Interviewer: The binder, a nanobody, covers a surface of Ubiquitin-related modifier 1 from Dekkera bruxellensis made of a strand, helical segments and nearby loops.

The target sequence is: MAGGINVDVEFLGGLDSIFGGLTKAKCIVTRKDNNVPTMRDLLAYIVQNILVDREKDLCVFMQEENVRPGILVLINDTDWELEGELNYKLNNDDLISFTSTLHGG

The starting nanobody is: QVQLQESGGGLVQPGGSLRLSCTASESILSLYYMGWYRQISGKERELVARIRNVGGVADYSDSVKGRFTITRDNTKNTVYLQMNSLKRGDTAVYYCNALKIVDETVDIIWGQGTQVTVSS

How do they meet?

Designer: Numbering runs sequentially along each chain, not by an antibody scheme. Of the nanobody's binding loops, CDR1 meets target Phe19, Asn49 and Ile50, CDR2 lies along Gln48 to Arg54, and CDR3 pairs with the strand at Lys26. All structures, and all effects on binding, are computed rather than measured. Each step modifies the baseline, the best design so far.

Interviewer: Are the binder mutations Tyr33Gly, Glu104Tyr and Thr105Val together a gain, a loss or neutral?

Designer: A large predicted loss. Binder Tyr33 hydrogen-bonds to target Asn49 and rests against it, while positions 104 and 105 lie along the target strand. Glycine removes that ring, a plausible cost, but the variant has no reliable pose to inspect.

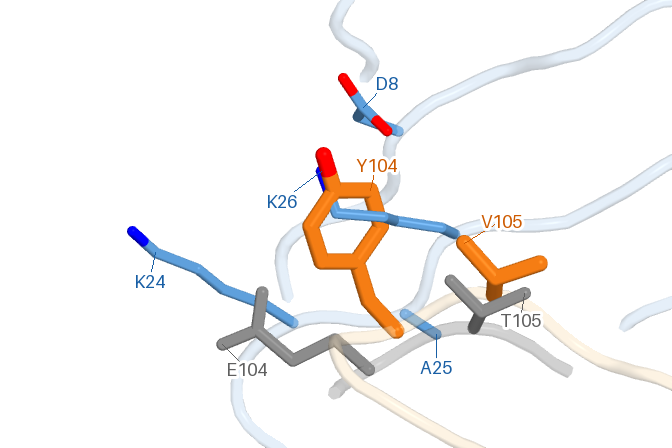
Glu104Tyr and Thr105Val are overlaid on the baseline pose near target Lys24 and Lys26, with old side chains gray, new ones orange and target residues blue. These views use one predicted model apiece and draw its polar contacts as dashes; the text counts only contacts that most of the models share.

Interviewer: Better, worse or a tie for Tyr33Arg, Thr105Asp and Val106Pro?

Designer: Far worse, by prediction. Besides giving up Tyr33, the binder loses Val106, which shares a backbone hydrogen bond with target Lys26. Proline lacks an amide hydrogen and may disrupt that pairing.

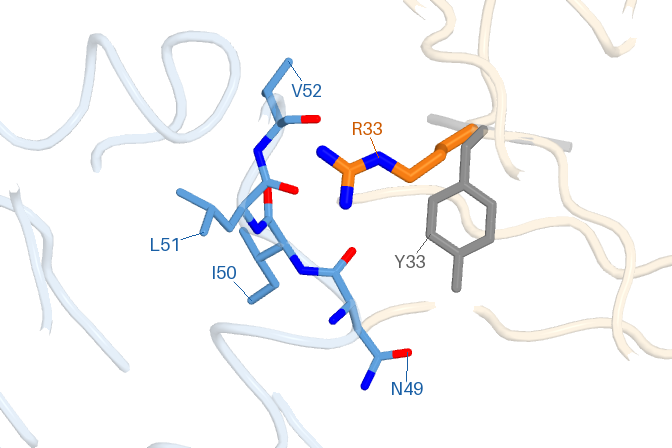
Tyr33Arg is overlaid on the baseline pose beside target Asn49 to Val52.

Interviewer: Do Leu29Ser, Tyr32Arg and Val57Thr leave affinity intact?

Designer: No, predicted affinity drops. Binder Leu29 has no lasting contact, but Tyr32 hydrogen-bonds to the target backbone at Phe19 and Ile50, and Val57 leans on target Val52 and Asp53. Disturbing either site could be responsible.

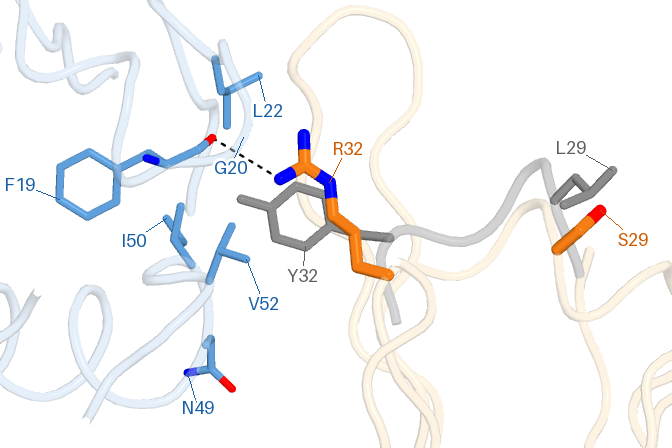
Tyr32Arg and Leu29Ser appear with target Phe19, Gly20 and Ile50.

Interviewer: Does binding drop with Leu99Asn, Glu104Met and Thr105Tyr?

Designer: Yes, it is predicted to drop. The original residues touch target Asn49, Lys24 and, faintly, Lys26. Their replacements cannot be placed with confidence, so contacts leave the loss unexplained.

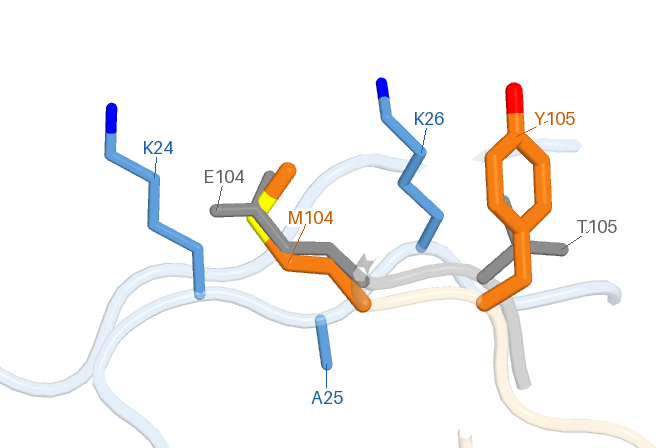
Glu104Met and Thr105Tyr appear beside target Lys24, Ala25 and Lys26.

Interviewer: How would you label Arg52Ile, Val57Thr and Asp103Tyr: gain, loss or neutral?

Designer: A computed loss. Binder Arg52 and Val57 both lie against target Val52, while Asp103 only grazes target Lys26. Threonine's hydroxyl may suit that valine poorly, though its effect is not isolated.

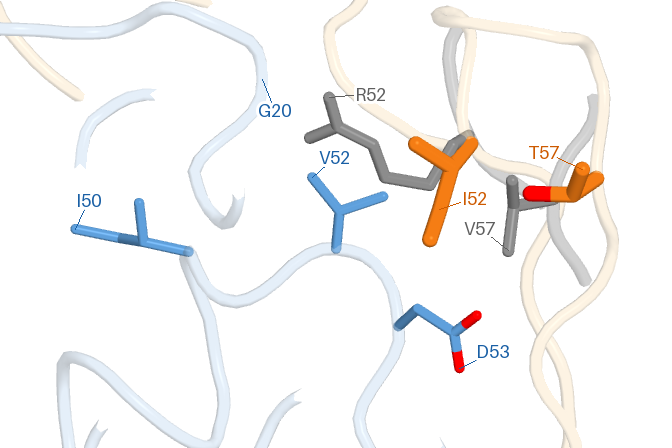
Arg52Ile and Val57Thr appear near target Val52 and Asp53.

Interviewer: Is Tyr32Pro with Tyr33Glu and Thr105Asn better, worse or tied?

Designer: Far worse in the prediction. Both CDR1 tyrosines go, and neither proline nor glutamate seems likely to reproduce their mix of packing and hydrogen bonding around target Asn49 and Ile50.

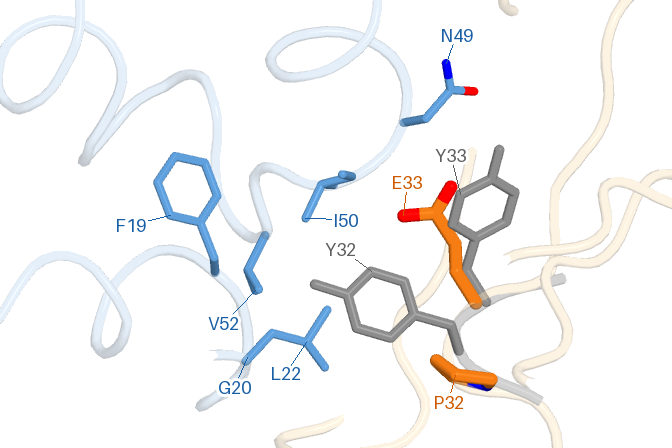
Tyr32Pro and Tyr33Glu are laid onto the baseline pose near target Phe19, Asn49 and Ile50.

Interviewer: Does affinity survive Tyr32Asn, Arg50Tyr and Ile101Lys?

Designer: No, computed affinity falls sharply. Binder Arg50 hydrogen-bonds to the backbone of target Gln48 and Leu51, and Ile101 meets target Leu22. The variant probably sacrifices those bonds and puts charge beside a leucine, while also shortening position 32.

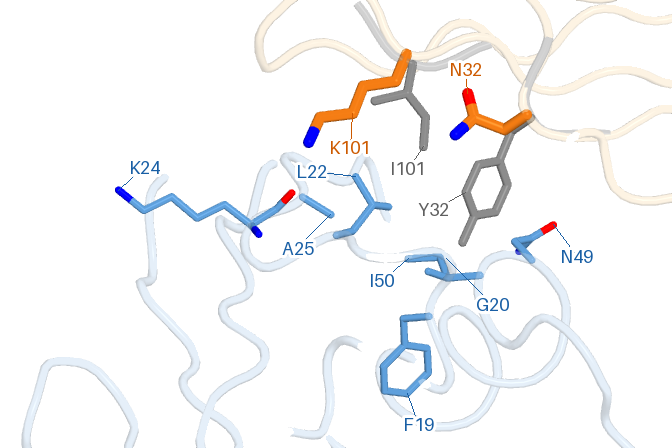
Tyr32Asn and Ile101Lys are laid onto the baseline pose near target Phe19, Leu22 and Ile50.

Interviewer: Judge Tyr32Arg, Arg50Gln and Glu104Asp: does binding fall?

Designer: Yes, modelled binding falls. Binder Tyr32 and Arg50 both reach the target backbone. Their replacements can also donate hydrogen bonds, but perhaps not with the same geometry.

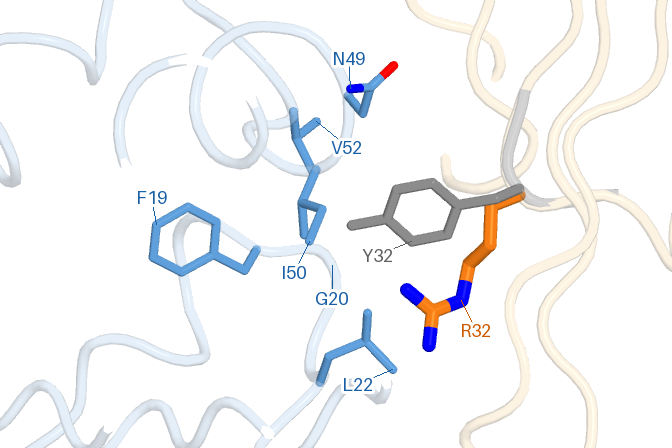
Tyr32Arg is overlaid on the baseline pose beside target Phe19 and Ile50.

Interviewer: Gain, loss or neutral for Arg50Thr, Arg52Gly and Glu104Asp?

Designer: A heavy predicted loss. Threonine is probably too short for binder Arg50's hydrogen bonds, and glycine leaves no side chain to cover target Val52.

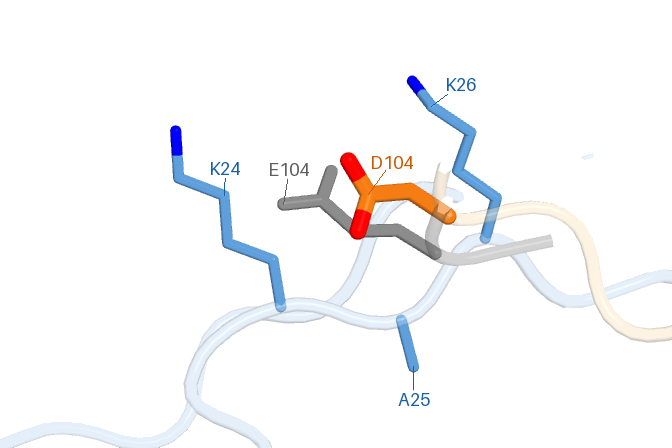
Glu104Asp is overlaid on the baseline pose beside target Lys24 to Lys26.

Interviewer: Which tag fits Arg50Phe, Arg52Leu and Asp103Tyr: better, worse or tie?

Designer: Worse, by a wide computed margin. Phenylalanine cannot make binder Arg50's side-chain hydrogen bonds. That may matter, but with three mutations and no dependable pose, the cause stays uncertain.

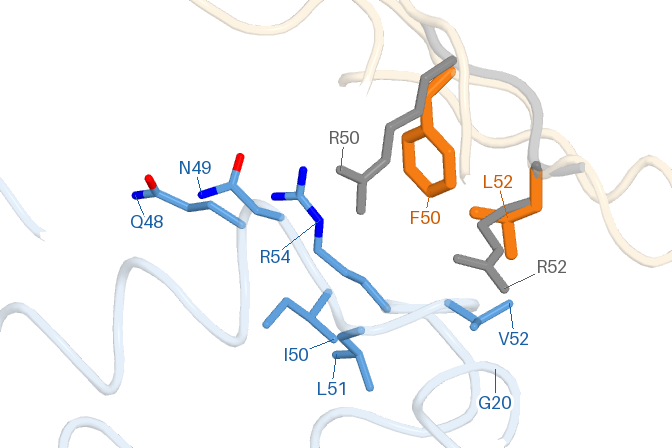
Arg50Phe and Arg52Leu are laid onto the baseline pose near target Gln48, Leu51 and Val52.

Interviewer: Is affinity preserved with Arg50Gly, Asp103Lys and Thr105Ser?

Designer: No, expected affinity drops steeply. Binder positions 103 and 105 only brush target Lys26, so I suspect the missing Arg50, though the new lysine could also repel Lys26. The starting design remains the baseline.

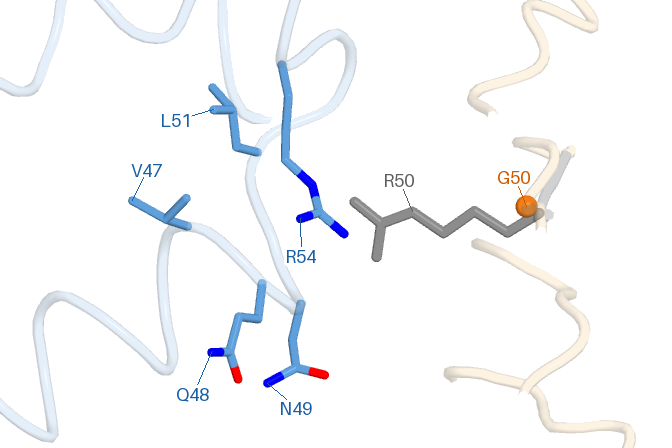
Arg50Gly is overlaid on the baseline pose near target Gln48, Leu51 and Arg54.

Interviewer: Does binding drop with Arg52Phe?

Designer: No, predicted binding climbs greatly, and this becomes the baseline. The arginine contacts target Val52, whereas phenylalanine covers both Leu51 and Val52, and binder Val54 now reaches target Gly20. A broad, uncharged ring seems to suit this hydrophobic patch. The earlier isoleucine and leucine come with other mutations, so their own merit is unknown.

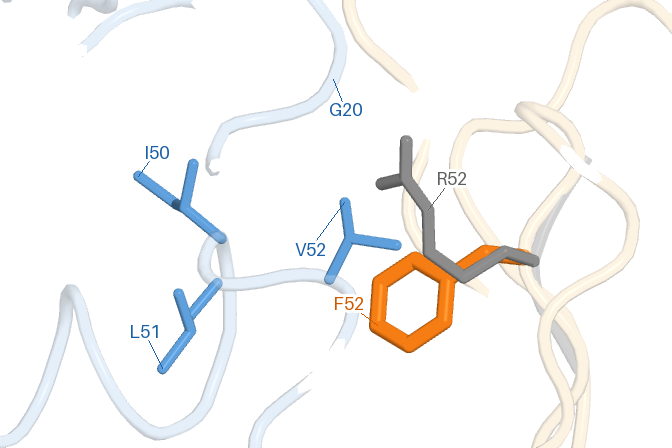
Arg52Phe appears with target Gly20, Leu51 and Val52.

Interviewer: Would you call Asp59Ser a gain, a loss or neutral?

Designer: A predicted loss, so Asp59 stays. It forms a salt bridge with target Arg54, while serine makes no stable contact. Binder Arg50 no longer sits near the like charge of Arg54, but that relief apparently fails to compensate.

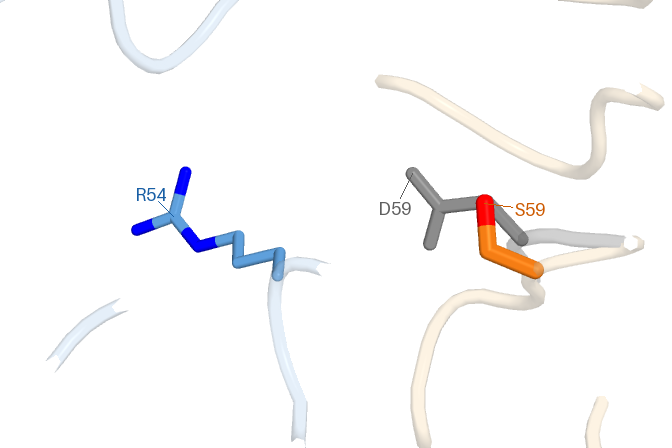
Asp59Ser appears with target Arg54.

Interviewer: Better, worse or a tie for Asp59Tyr, Leu99Val and Ile101Arg?

Designer: Far worse, as modelled. The acid that pairs with target Arg54 disappears, the side chain on target Asn49 shrinks, and a charged residue replaces the hydrophobic partner of target Leu22. Any of these could contribute.

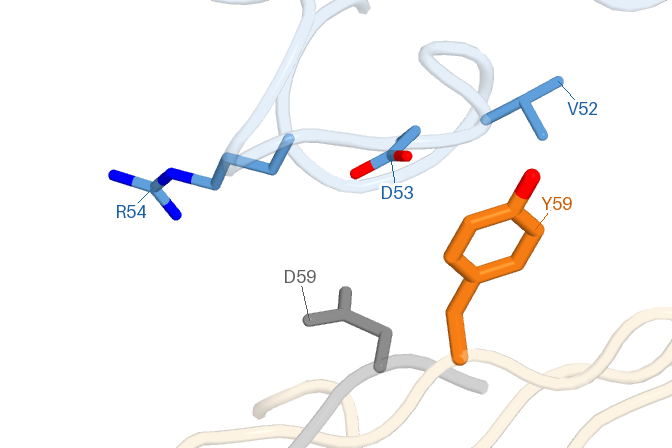
Asp59Tyr appears beside target Val52, Asp53 and Arg54.

Interviewer: Does Leu99Asn alone leave affinity intact?

Designer: Yes, predicted affinity is about the same. Leucine's packing against target Asn49 gives way to a hydrogen bond with its backbone, and binder Ile108 now touches Asn49. It looks like an even trade, and the baseline keeps leucine.

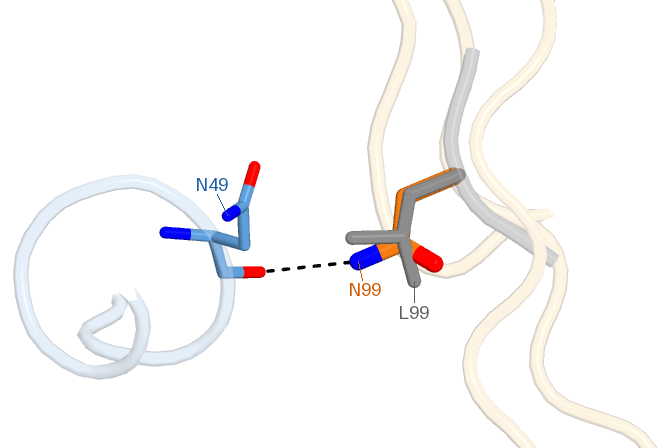
Leu99Asn appears with target Asn49.

Interviewer: Judge Val57Trp, Ile101Phe and Thr105Glu: does binding weaken?

Designer: Yes, computed binding weakens greatly. Binder Val57 and Ile101 fit against target Val52, Asp53 and Leu22, where bulky rings may crowd the interface. Without a trustworthy pose, that is conjecture.

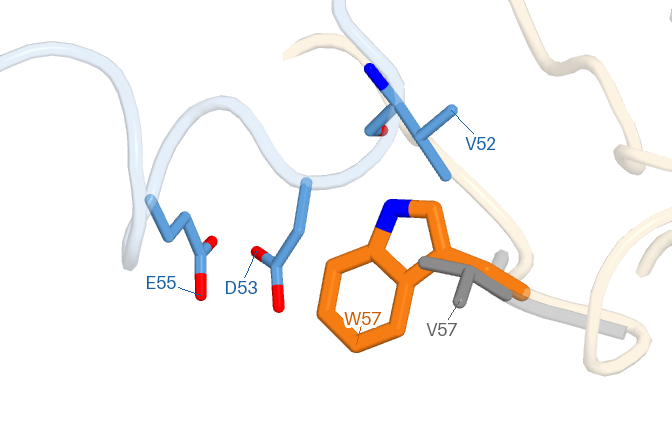
Val57Trp appears near target Val52, Asp53 and Glu55.

Interviewer: Gain, loss or neutral for Leu99Asn, Glu104Tyr and Thr105Val?

Designer: A predicted gain, and all three join the baseline. Binder Tyr104 keeps the contact with target Lys24 and the backbone bond to Lys26, and adds packing against Leu22. Val105 settles against Lys26, which threonine hardly reaches, while Asn99 and Ile108 engage target Asn49 as before.

Since Leu99Asn alone is neutral, the gain probably involves the added packing at 104 and 105. The same pair appears in the first step, which casts suspicion on Tyr33Gly there, although the backgrounds differ.

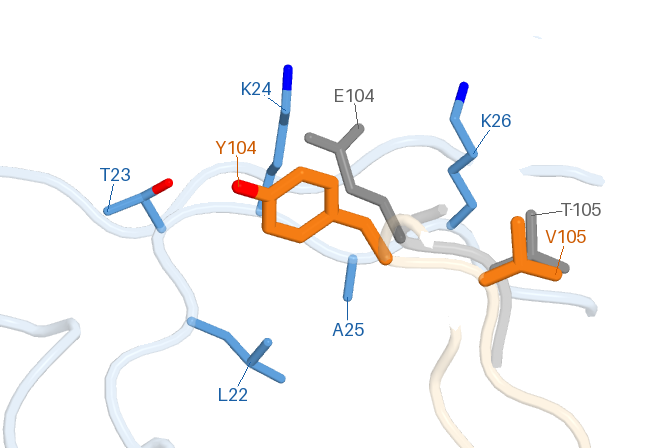
Glu104Tyr and Thr105Val appear with target Leu22, Lys24 and Lys26.

Interviewer: Is Met34Val with Gly55Asn and Lys100Arg better, worse or tied?

Designer: Better, by prediction, so all three are kept. Binder positions 34 and 100 have no persistent target contact before or after, and Asn55 only skims target Val52. Binder Val54 gains contact with target Val52, and Val106 with target Lys26, while Val57 leaves target Val52 and Asp53. The loops may shift, but the contacts do not clearly explain the gain.

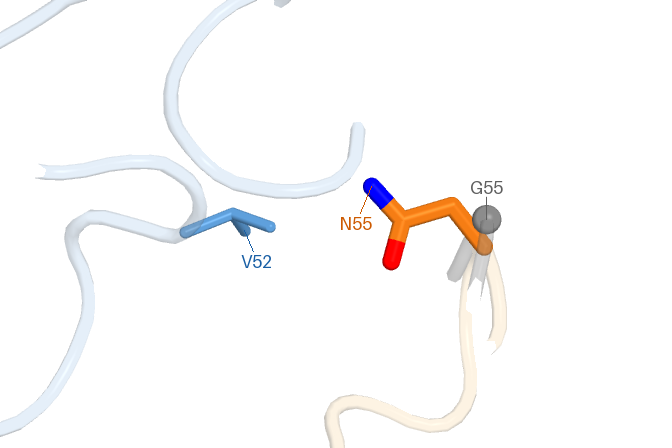
Gly55Asn appears beside target Val52.

Interviewer: Which design comes out best overall?

Designer: The one carrying Met34Val, Arg52Phe, Gly55Asn, Leu99Asn, Lys100Arg, Glu104Tyr and Thr105Val. It is predicted to bind far better than the start, with a confidently modelled interface.

Its sequence is: QVQLQESGGGLVQPGGSLRLSCTASESILSLYYVGWYRQISGKERELVARIFNVNGVADYSDSVKGRFTITRDNTKNTVYLQMNSLKRGDTAVYYCNANRIVDYVVDIIWGQGTQVTVSS

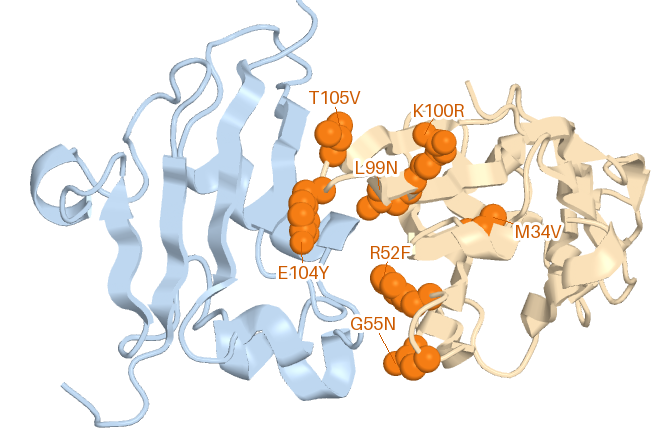
The final complex shows the target in pale blue and the binder in pale orange, with side chains that differ from the start as orange spheres.

Interviewer: What does this target want from a binder?

Designer: The predictions favor a hydrogen-bonded center flanked by hydrophobic packing. At the center, binder Tyr32, Tyr33 and Arg50 bond to target Phe19 and Gln48 to Ile50, and position 99 accepts leucine or asparagine. On one flank, phenylalanine at binder position 52 covers target Leu51 and Val52, the clearest single improvement. On the other, binder Ile101 meets target Leu22, and Tyr104, Val105 and Val106 follow the strand, with backbone bonds from 104 and 106 to target Lys26. An acid at binder position 59 is favored opposite target Arg54.

The predictions discourage breaking that salt bridge. They also argue against replacing Tyr32, Tyr33 or Arg50, putting positive charge or a ring at 101, threonine or tryptophan at 57, or proline at 106, though those warnings rest on combined mutations.